The target is a lipocalin-like domain-containing protein from Chitinophagaceae: MKKTLFLMMFAATAFMACNKNEGKPTSESVGKVLQQKTWRMTIYFDDGNDKLTNYTGYAFTFSANNSVMAVRNFVTKYGSWKDSMITDTVTKTKVASFYMDFGNEKPFRDLNKNWEIVTKDTKSIHLRQKDKPVNPYDEIYFNLNY

The starting design is a 94-residue helical minibinder: SREYEELVKVIRELRKELEEKLKKGEATQKVYNKVKLRFLKAIYGDSEKAERYGKVIDELYEAMEEAKKKPIEERVRGYAEFLKAFLELAKKYA

Backbone model:
Amino acid sequence: MKKTLFLMMFAATAFMACNKNEGKPTSESVGKVLQQKTWRMTIYFDDGNDKLTNYTGYAFTFSANNSVMAVRNFVTKYGSWKDSMITDTVTKTKVASFYMDFGNEKPFRDLNKNWEIVTKDTKSIHLRQKDKPVNPYDEIYFNLNY
Amino acid sequence: SREYEELVKVIRELRKELEEKLKKGEATQKVYNKVKLRFLKAIYGDSEKAERYGKVIDELYEAMEEAKKKPIEERVRGYAEFLKAFLELAKKYA
């Protein structure tokens, strides 16, 4: 009963928001897009395994000084980020890359790598493991923290 | 709506895959993880669907987490039921 009423109220709000606030494809770098809002991780798969629960509840804030904070309640994880062009070791071409470094402690250490940008828009960012190992990929989605 | 009808198609395919694997005794962790990723990408890979239907996932998330301790066959069966419940709740927002 309470869950149904709650869902109906939220859905009505979400419906109006969806009609007015659609994500927009963008030519801006992924770093600039991430800096404009606070994000939550909505998907994290590591070698084909869902490990999102290691990161649930964290709000990610990316700053112009190349810092990133992930905050959950009273816990803060600090890191750095870099938006760059790097050489693909297989193709020998320059590709866009998004780097994160949260230091040496698990589980956030597992985010410490260069990520390939698969898609980006103003409300959703899809990253995957840069070196394209044969299936499965490591995958991250960031969506707006709503 | 078109977005809801697209979800219906994806979810029916995912449920069918889970049910076939259950019948064949092939309900594995790999199957569970693969189907889960495909479902989540269908929602969170599109910002409009994420905003519209993400709350439905939040509503059902607790039930999915409680299944964590169960044998993998039971978890696969439970996920097929979750996908059915998701469609029923999401229908109200189509």
């Amino acid at each position: 009963m309470k869950k149904t009423l709650f869902l109906m109220m939220f859905a009505a709000t979400a419906f109006m928001a969806c009609n007015k606030n659609e994500g927009k494809p963008t030519s801006e770098s992924v770093g600039k897009v991430l800096q404009q809002k606070t994000w939550r991780m909505t998907i994290y798969f590591d070698d084909g395994n869902d490990k999102l629960t290691n990161y649930t509840g964290y709000a990610f804030t990316f700053s112009a000084n190349n810092s990133v904070m992930a905050v959950r309640n009273f816990v803060t994880k600090y890191g750095s980020w870099k938006d760059s062009m790097i050489t693909d070791t297989v193709t020998k071409t320059k590709v866009a890359s998004f780097y994160m470094d949260f230091g040496n402690e698990k589980p956030f250490r597992d985010l410490n790598k260069n990520w390939e940008i698969v898609t980006k828009d103003t409300k959703s960012i899809h990253l995957r493991q840069k070196d394209k190992p044969v299936n499965p990929y490591d995958e991250i989605y960031f969506n707006l923290n709503y | 709506s078109r977005e809801y009808e697209e979800l219906v198609k994806v979810i029916r395919e995912l449920r069918k895959e889970l049910e076939e694997k259950l019948k064949k005794g092939e309900a594995t962790q790999k199957v569970y993880n693969k189907v889960k990723l495909r479902f989540l990408k269908a929602i969170y890979g599109d910002s409009e669907k994420a905003e519209r239907y993400g709350k439905v996932i939040d509503e059902l998330y607790e039930a999915m987490e409680e299944a964590k301790k169960k044998p993998i066959e039971e978890r696969v069966r439970g996920y097929a039921e979750f996908l059915k419940a998701f469609l029923e709740l999401a229908k109200k927002y189509a």

The binder's helix 2 lies across the target's strands, meeting Ile43, Phe45, Glu139 and Tyr141, and reaches the target loop at Gly48 to Asp50. Helix 3 runs past the target's Arg40 and Lys123. Every structure and binding outcome here is computed from a model, not measured. Each variant is compared with the parent sequence, the best so far, and replaces it only if predicted to be better.

## Variant 1: G45S/K55R

Binder Gly45, in helix 2, grazes target Tyr141, and binder Lys55, in helix 3, grazes target Tyr146. The G45S/K55R variant is predicted to bind more strongly, and becomes the parent sequence. Ser45 rests against Tyr141, while Arg55 finds no lasting partner. Serine may fill space that glycine leaves empty, though the substitutions are not tested separately.

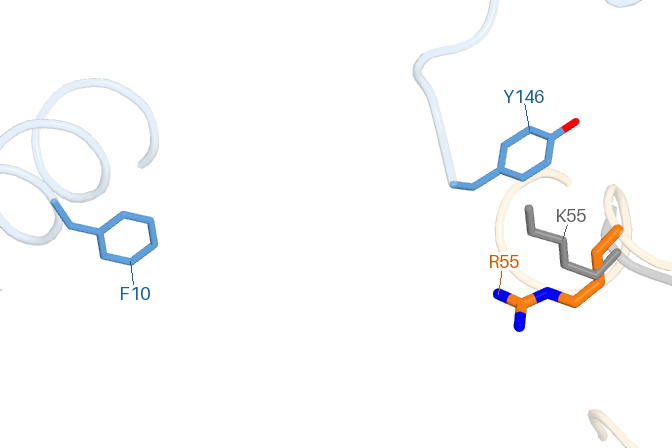
K55R is shown near target Phe10 and Tyr146, with the old side chain gray, the new one orange and target residues blue. Each close-up shows one of several predicted models, with close polar atoms joined by dashes; the discussion ignores those that don't recur across predictions.

## Variant 2: L37V/S47G

Binder Leu37, in helix 2, contacts target Phe45 and Glu139. Binder Ser47, in helix 3, hydrogen-bonds to target Asp121 and lies against Lys123. With L37V/S47G in place, the binder is predicted to hold the target far more loosely. No reliable complex emerges. Valine has less reach and glycine lacks the hydroxyl, so either could be responsible.

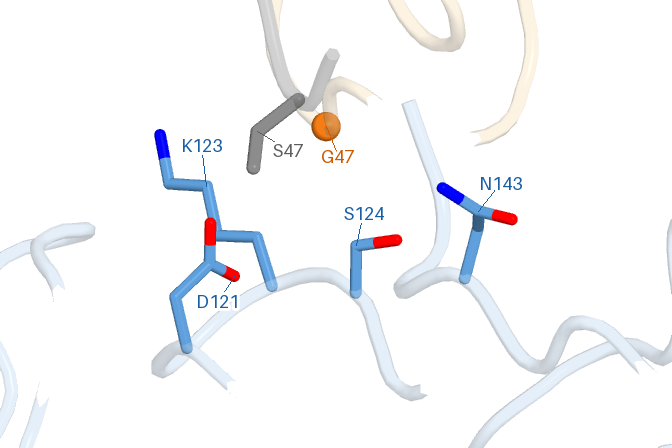
S47G is laid onto the parent's pose near target Asp121 and Lys123.

## Variant 3: N33T

Binder Asn33, in helix 2, hydrogen-bonds to the target's Gly48 backbone and to Asn49. Computationally, the binder carrying N33T compares very unfavorably with the parent. Its placement on the target becomes uncertain. Threonine is polar too, but probably cannot reproduce the reach and bonding geometry of asparagine's amide.

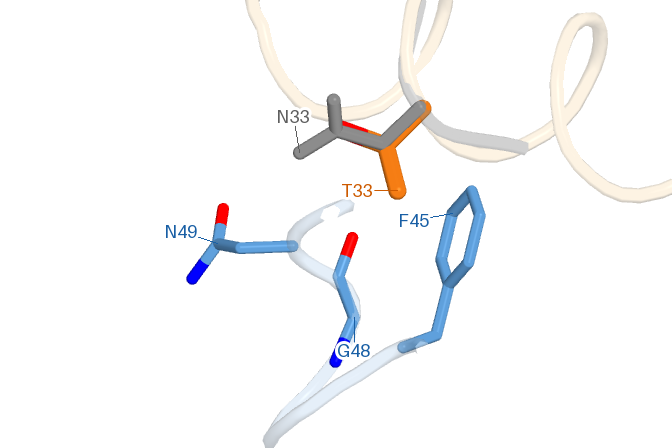
N33T is laid onto the parent's pose near target Gly48 and Asn49.

## Variant 4: K69D

Binder Lys69 sits in a loop and has no persistent contact with the target. When you put K69D into the binder, predicted affinity falls. Asp69 has no partner either. Elsewhere, binder Tyr44 gains contact with target Asn143, and binder Lys41 packs less against target Glu139. These shifts do not clearly explain the decline.

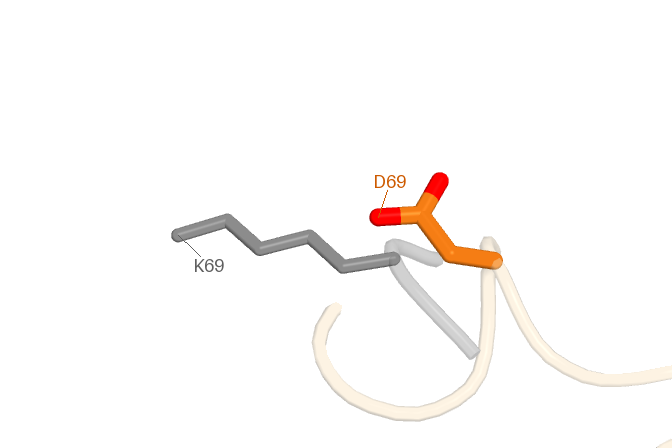
K69D is shown with no target residue close enough to draw.

## Variant 5: E51K/E65D

In helix 3, binder Glu51 forms a salt bridge with target Lys123 and touches Tyr146. Binder Glu65 touches target Thr53, near the like-charged Asp50. The E51K/E65D variant is expected to bind much less strongly. The model cannot dock it convincingly. Lys51 would turn attraction to Lys123 into repulsion, although the shorter Asp65 may also matter.

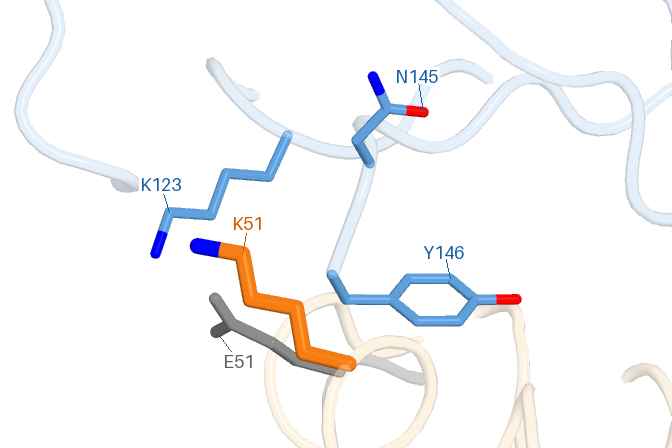
E51K is laid onto the parent's pose near target Lys123 and Tyr146.

## Variant 6: K36T/Y44F/Y61K

In helix 2, binder Lys36 touches target Phe45 and pairs with Asp50. Binder Tyr44 covers target Thr42 and Ile43, with backbone hydrogen bonds to Ser124 and Asn143. Binder Tyr61, in helix 3, leans on target Leu52 and Thr53. Once K36T/Y44F/Y61K is introduced, modeled binding is far looser. No dependable arrangement remains. A salt bridge, a hydroxyl and an aromatic ring go together, so no single cause stands out.

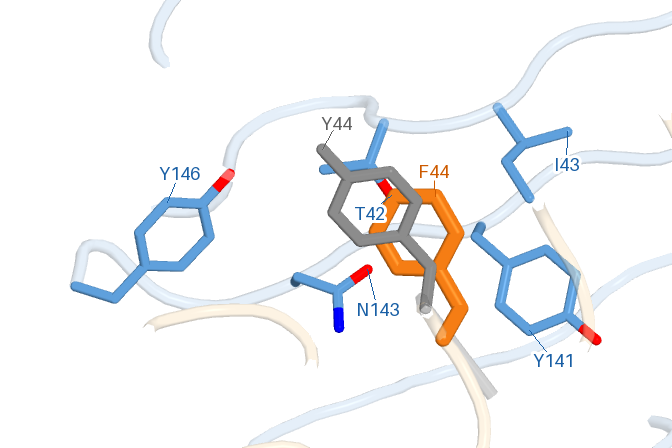
Y44F is laid onto the parent's pose near target Thr42, Ile43 and Asn143.

## Variant 7: S47R

Binder Ser47 lies against target Lys123 and hydrogen-bonds to Asp121. In the computation, the binder carrying S47R fares much worse than the parent. The complex is poorly defined. Arginine could in principle pair with Asp121, but it probably crowds this spot and brings positive charge close to Lys123.

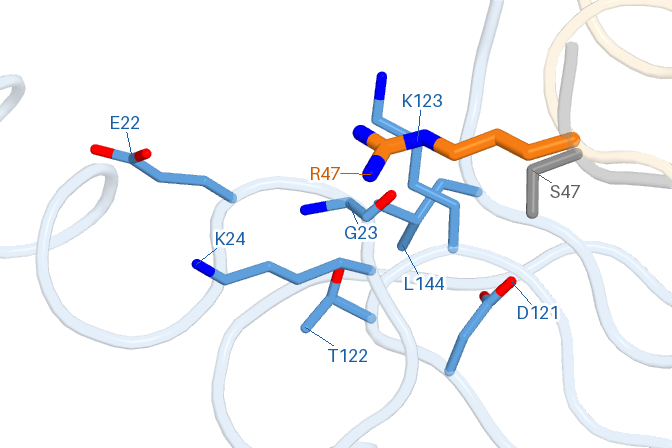
S47R is laid onto the parent's pose near target Asp121, Thr122 and Lys123.

## Variant 8: L37M

Binder Leu37 nestles against target Phe45 and Glu139. When you put L37M into the binder, expected affinity drops sharply. The model finds no trustworthy binding mode. Methionine is similarly hydrophobic, which suggests that shape matters here, with a flexible, unbranched chain fitting less well.

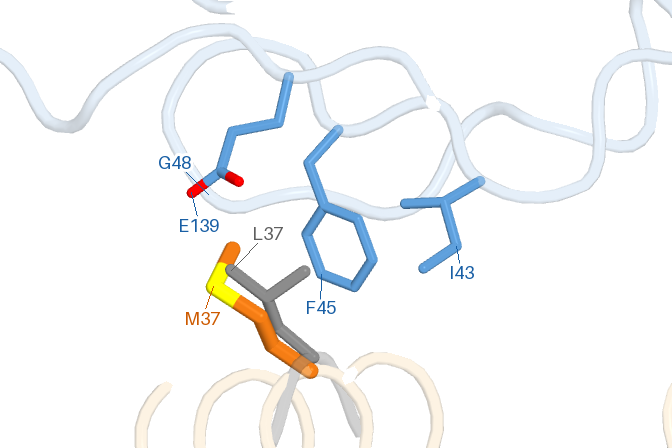
L37M is shown near target Ile43, Phe45 and Glu139.

## Variant 9: Y61W

Binder Tyr61 rests on the target's helical Leu52 and Thr53. The Y61W variant is predicted to bind far less strongly. Trp61 only skims target Leu52, Thr53 and Thr56, and binder Lys41 loses its packing against target Glu139. The larger ring system seems unable to settle where tyrosine does.

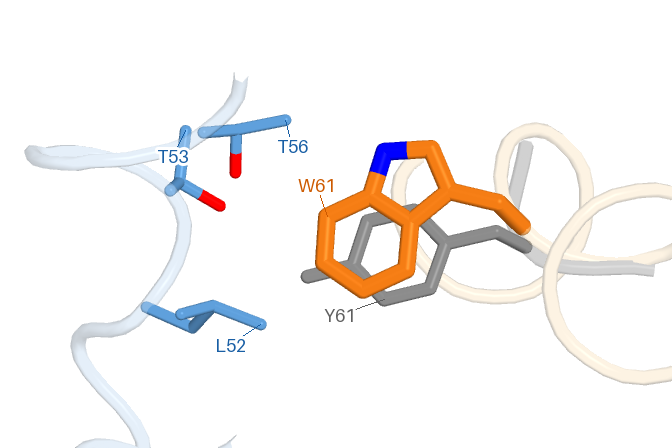
Y61W is shown near target Leu52, Thr53 and Thr56, with the old binder laid onto the new pose.

## Variant 10: Y44R

Binder Tyr44 lies over target Thr42 and Ile43, making backbone hydrogen bonds to Ser124 and Asn143. With Y44R in place, the predicted hold on the target is much looser. The binder has no well-defined position. A flexible, charged side chain is likely a poor replacement for a flat ring on this strand surface.

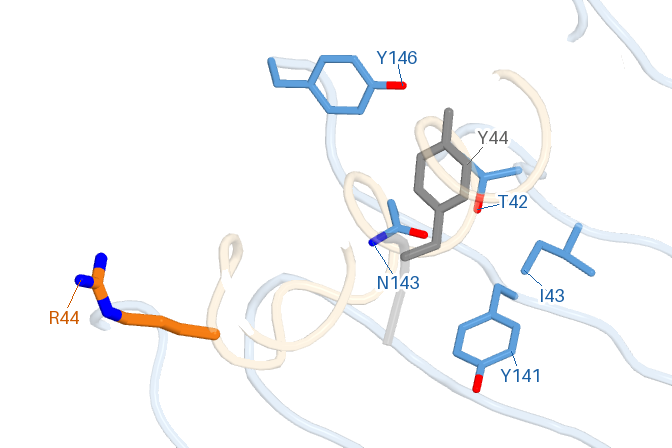
Y44R is laid onto the parent's pose near target Thr42, Ile43 and Tyr141.

## Variant 11: L37F

Binder Leu37 again starts in contact with target Phe45 and Glu139. Computationally, the binder carrying L37F compares favorably with the parent, and replaces it. Phe37 keeps those partners and extends to target Ile43 and Pro136, while binder Tyr44 regains target Asn143. The broad, rigid ring apparently covers enough nonpolar surface to outweigh the loss of binder Lys41's salt bridge with Glu139.

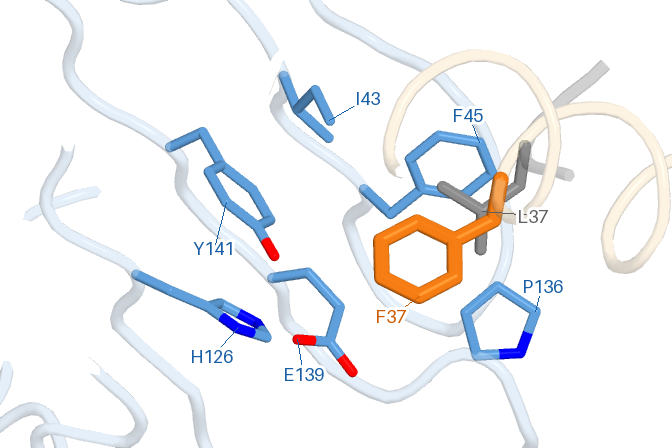
L37F is shown near target Ile43, Phe45, Pro136 and Glu139.

## Variant 12: S45D

Binder Ser45 sits against target Tyr141. When you put S45D into the binder, predicted affinity holds about level, so the parent keeps serine. Asp45 adds a hydrogen bond to Tyr141, and binder Tyr44 now touches that ring too. The cost of stripping water from a carboxylate may cancel these gains.

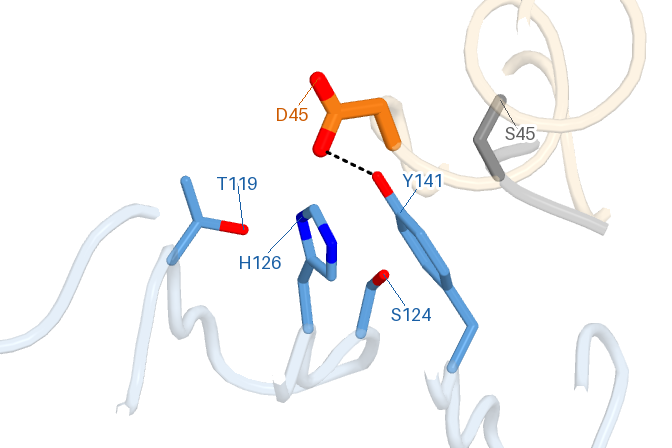
S45D is shown near target Ser124, His126 and Tyr141.

## Variant 13: A50L/E51D/Y61S

In helix 3, binder Ala50 makes a backbone hydrogen bond with target Tyr146, which binder Glu51 also touches. Binder Tyr61 contacts target Thr53 and Thr56, hydrogen-bonding to the Thr53 backbone. The A50L/E51D/Y61S variant is expected to bind less strongly. The binder shifts: Leu50 meets target Asn143, Asp51 brushes target Asn21 and Lys123, and Ser61 loses contact. Binder Asp58's salt bridge to target Arg40 also breaks. Together, the changes seem to loosen helix 3.

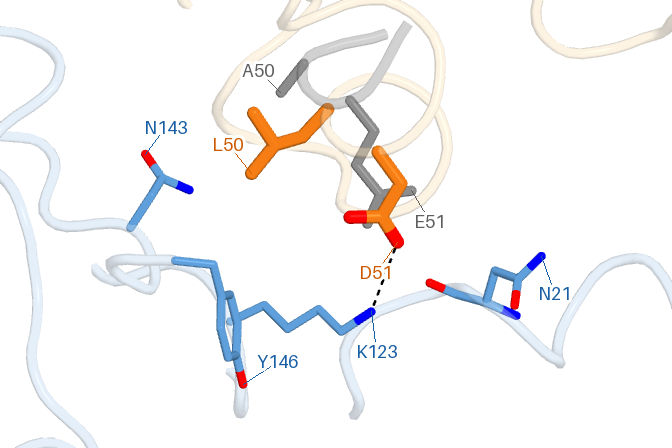
E51D and A50L are shown near target Asn21, Lys123, Asn143 and Tyr146.

## Variant 14: Y44F/S45G/G54I

Binder Tyr44 spans target Thr42, Ile43 and Asn143, and binder Ser45 meets target Tyr141. Binder Gly54, in helix 3, lightly touches target Tyr146. Once Y44F/S45G/G54I is introduced, computed binding is far looser. No credible complex forms. Gly45 may give up useful contact and Ile54 may crowd Tyr146, but their effects cannot be separated from that of Phe44.

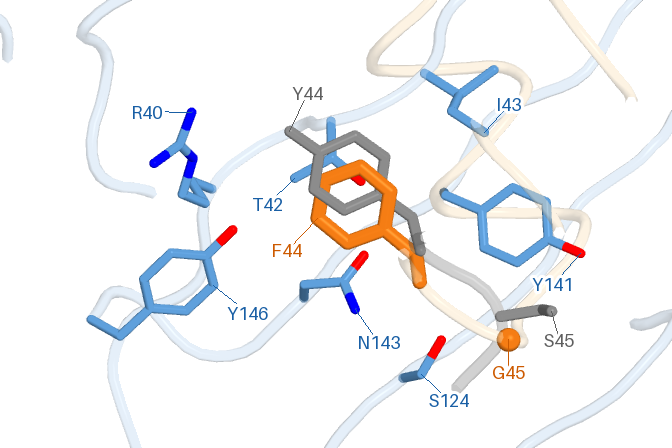
Y44F and S45G are laid onto the parent's pose near target Thr42, Ile43 and Tyr141.

## Variant 15: F37L/E51R/E65L

Binder Phe37 covers target Ile43, Phe45, Pro136 and Glu139. Binder Glu51 touches target Tyr146, and binder Glu65 touches target Thr53. In the model, the binder carrying F37L/E51R/E65L compares very poorly with the parent. Leu37 retains only Phe45, Leu65 loses contact, and Arg51 stays against Tyr146 with a backbone hydrogen bond. Binder Lys41 recovers its salt bridge, but binder Ala50 loses its bond to Tyr146 and Tyr61 its packing against Thr53. The combined losses may explain the drop.

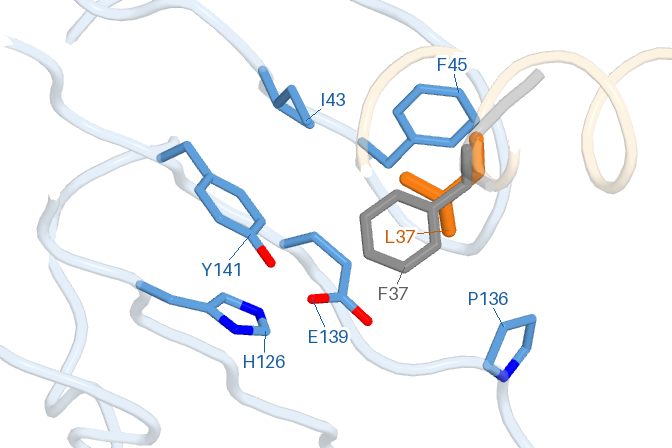
F37L is shown near target Ile43, Phe45, Pro136 and Glu139.

## Variant 16: F37N/S47Y/D58E

Binder Phe37 occupies the patch around target Phe45. In helix 3, binder Ser47 adjoins target Lys123, and binder Asp58 pairs with target Arg40. When you put F37N/S47Y/D58E into the binder, predicted affinity falls steeply. The docking is unreliable. A polar amide on a nonpolar patch, a bulky ring at 47 and a longer acid at 58 could each contribute.

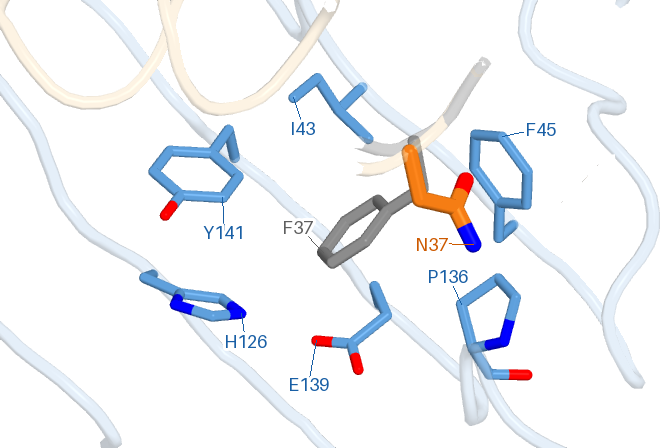
F37N is laid onto the parent's pose near target Ile43, Phe45 and Pro136.

## Variant 17: F37L/Y44F/R55K

Binder Phe37 lies on the target's Phe45 patch, binder Tyr44 covers target Thr42, Ile43 and Asn143, and binder Arg55 has no stable partner. The F37L/Y44F/R55K variant is predicted to bind more strongly, and becomes the parent sequence.

The binder repositions. Phe44 keeps tyrosine's contacts and adds target Tyr141 and Tyr146, Leu37 meets target Phe45 and Glu139, and Lys55 grazes Tyr146. Binder Lys41 again pairs with Glu139, and binder Tyr61 hydrogen-bonds to target Asp50, though binder Ala50 loses its bond to Tyr146. Losing the hydroxyl may let the ring at 44 sit more snugly. Yet Y44F and F37L both appear in much poorer variants, so the gain belongs to this combination.

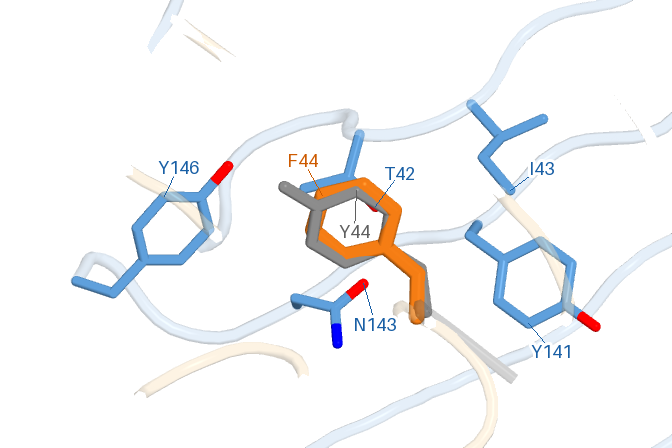
Y44F is shown near target Thr42, Ile43, Tyr141 and Tyr146, with the old binder laid onto the new pose.

## Variant 18: Y93R

Binder Tyr93, in helix 4, makes only glancing contact with target Ala17. With Y93R in place, the binder is predicted to hold the target more tightly, and this variant becomes the parent. Arg93 has no consistent target partner, so the contacts do not explain the gain.

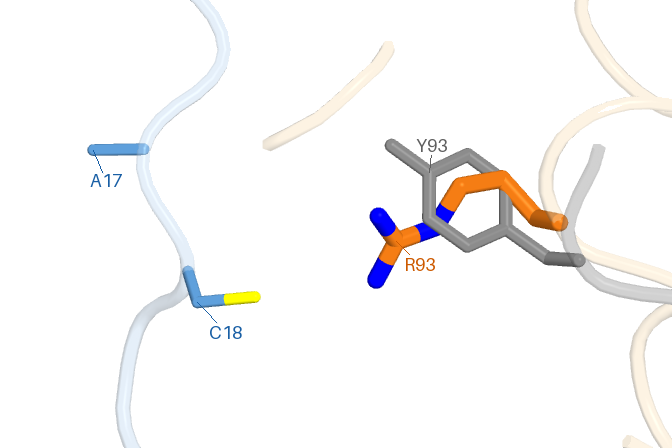
Y93R is shown near target Ala17 and Cys18.

## Variant 19: L37V/V56L/E66Q

Binder Leu37 contacts target Phe45 and Glu139. In helix 3, binder Val56 rests on target Met9, while binder Glu66 has no regular partner. Computationally, the binder carrying L37V/V56L/E66Q fares far worse than the parent. Its position cannot be resolved. Valine at 37 again accompanies a steep decline and may be too short, but it is never tested alone, and Leu56 could crowd Met9.

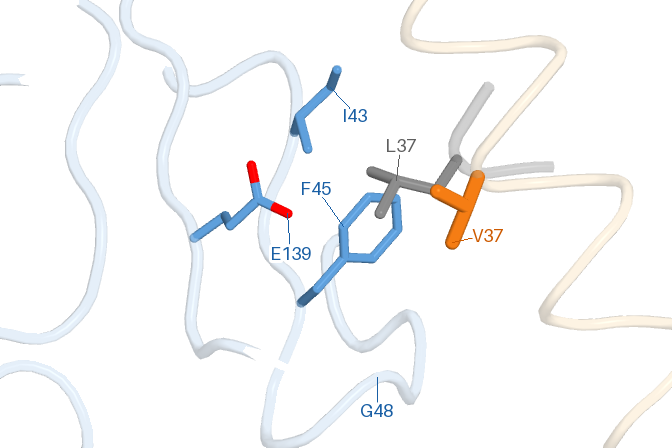
L37V is shown near target Ile43, Phe45 and Glu139.

## What the predictions favor

The best design is variant 18, which differs from the start by Y44F/G45S/Y93R and is predicted to bind far better, with a confidently modeled interface: SREYEELVKVIRELRKELEEKLKKGEATQKVYNKVKLRFLKAIFSDSEKAERYGKVIDELYEAMEEAKKKPIEERVRGYAEFLKAFLELAKKRA

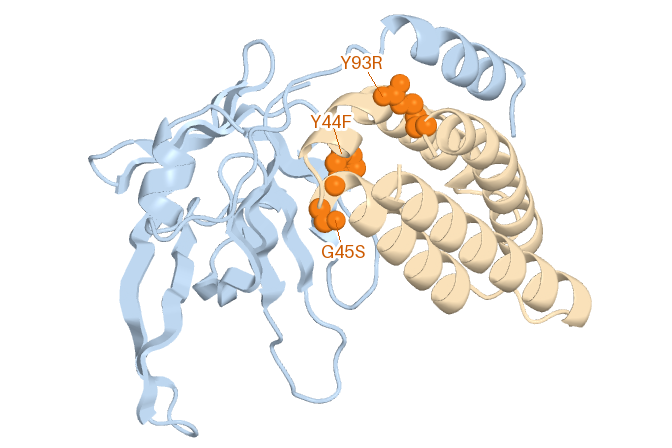
The final complex is shown with the target pale blue, the binder pale orange and side chains that differ from the start as orange spheres.

The predictions favor a helix 2 that fits the target's strands closely. They prefer leucine or phenylalanine at binder position 37 against target Phe45, with the choice depending on the other substitutions. Position 44 wants an aromatic ring over target Thr42 and Ile43, and serine or aspartate at 45 suits target Tyr141.

Around this core, the favored design keeps Asn33 bonded to the target's Gly48 and Asn49, a small Ser47 beside target Lys123, and Tyr61 by target Asp50 and Leu52. Binder Lys36, Lys41 and Asp58 form salt bridges with target Asp50, Glu139 and Arg40, respectively. Binder Val56, Ala63, Phe82 and Ala85 also meet the target's N-terminal helix at Leu5, Phe6 and Met9, although none is tested alone.

The clearest things to avoid in the binder are threonine at 33, methionine at 37, arginine at 44 or 47, tryptophan at 61 and, less severely, aspartate at 69. Valine at 37 and positive charge at 51 also look unfavorable, but only on evidence from combined substitutions.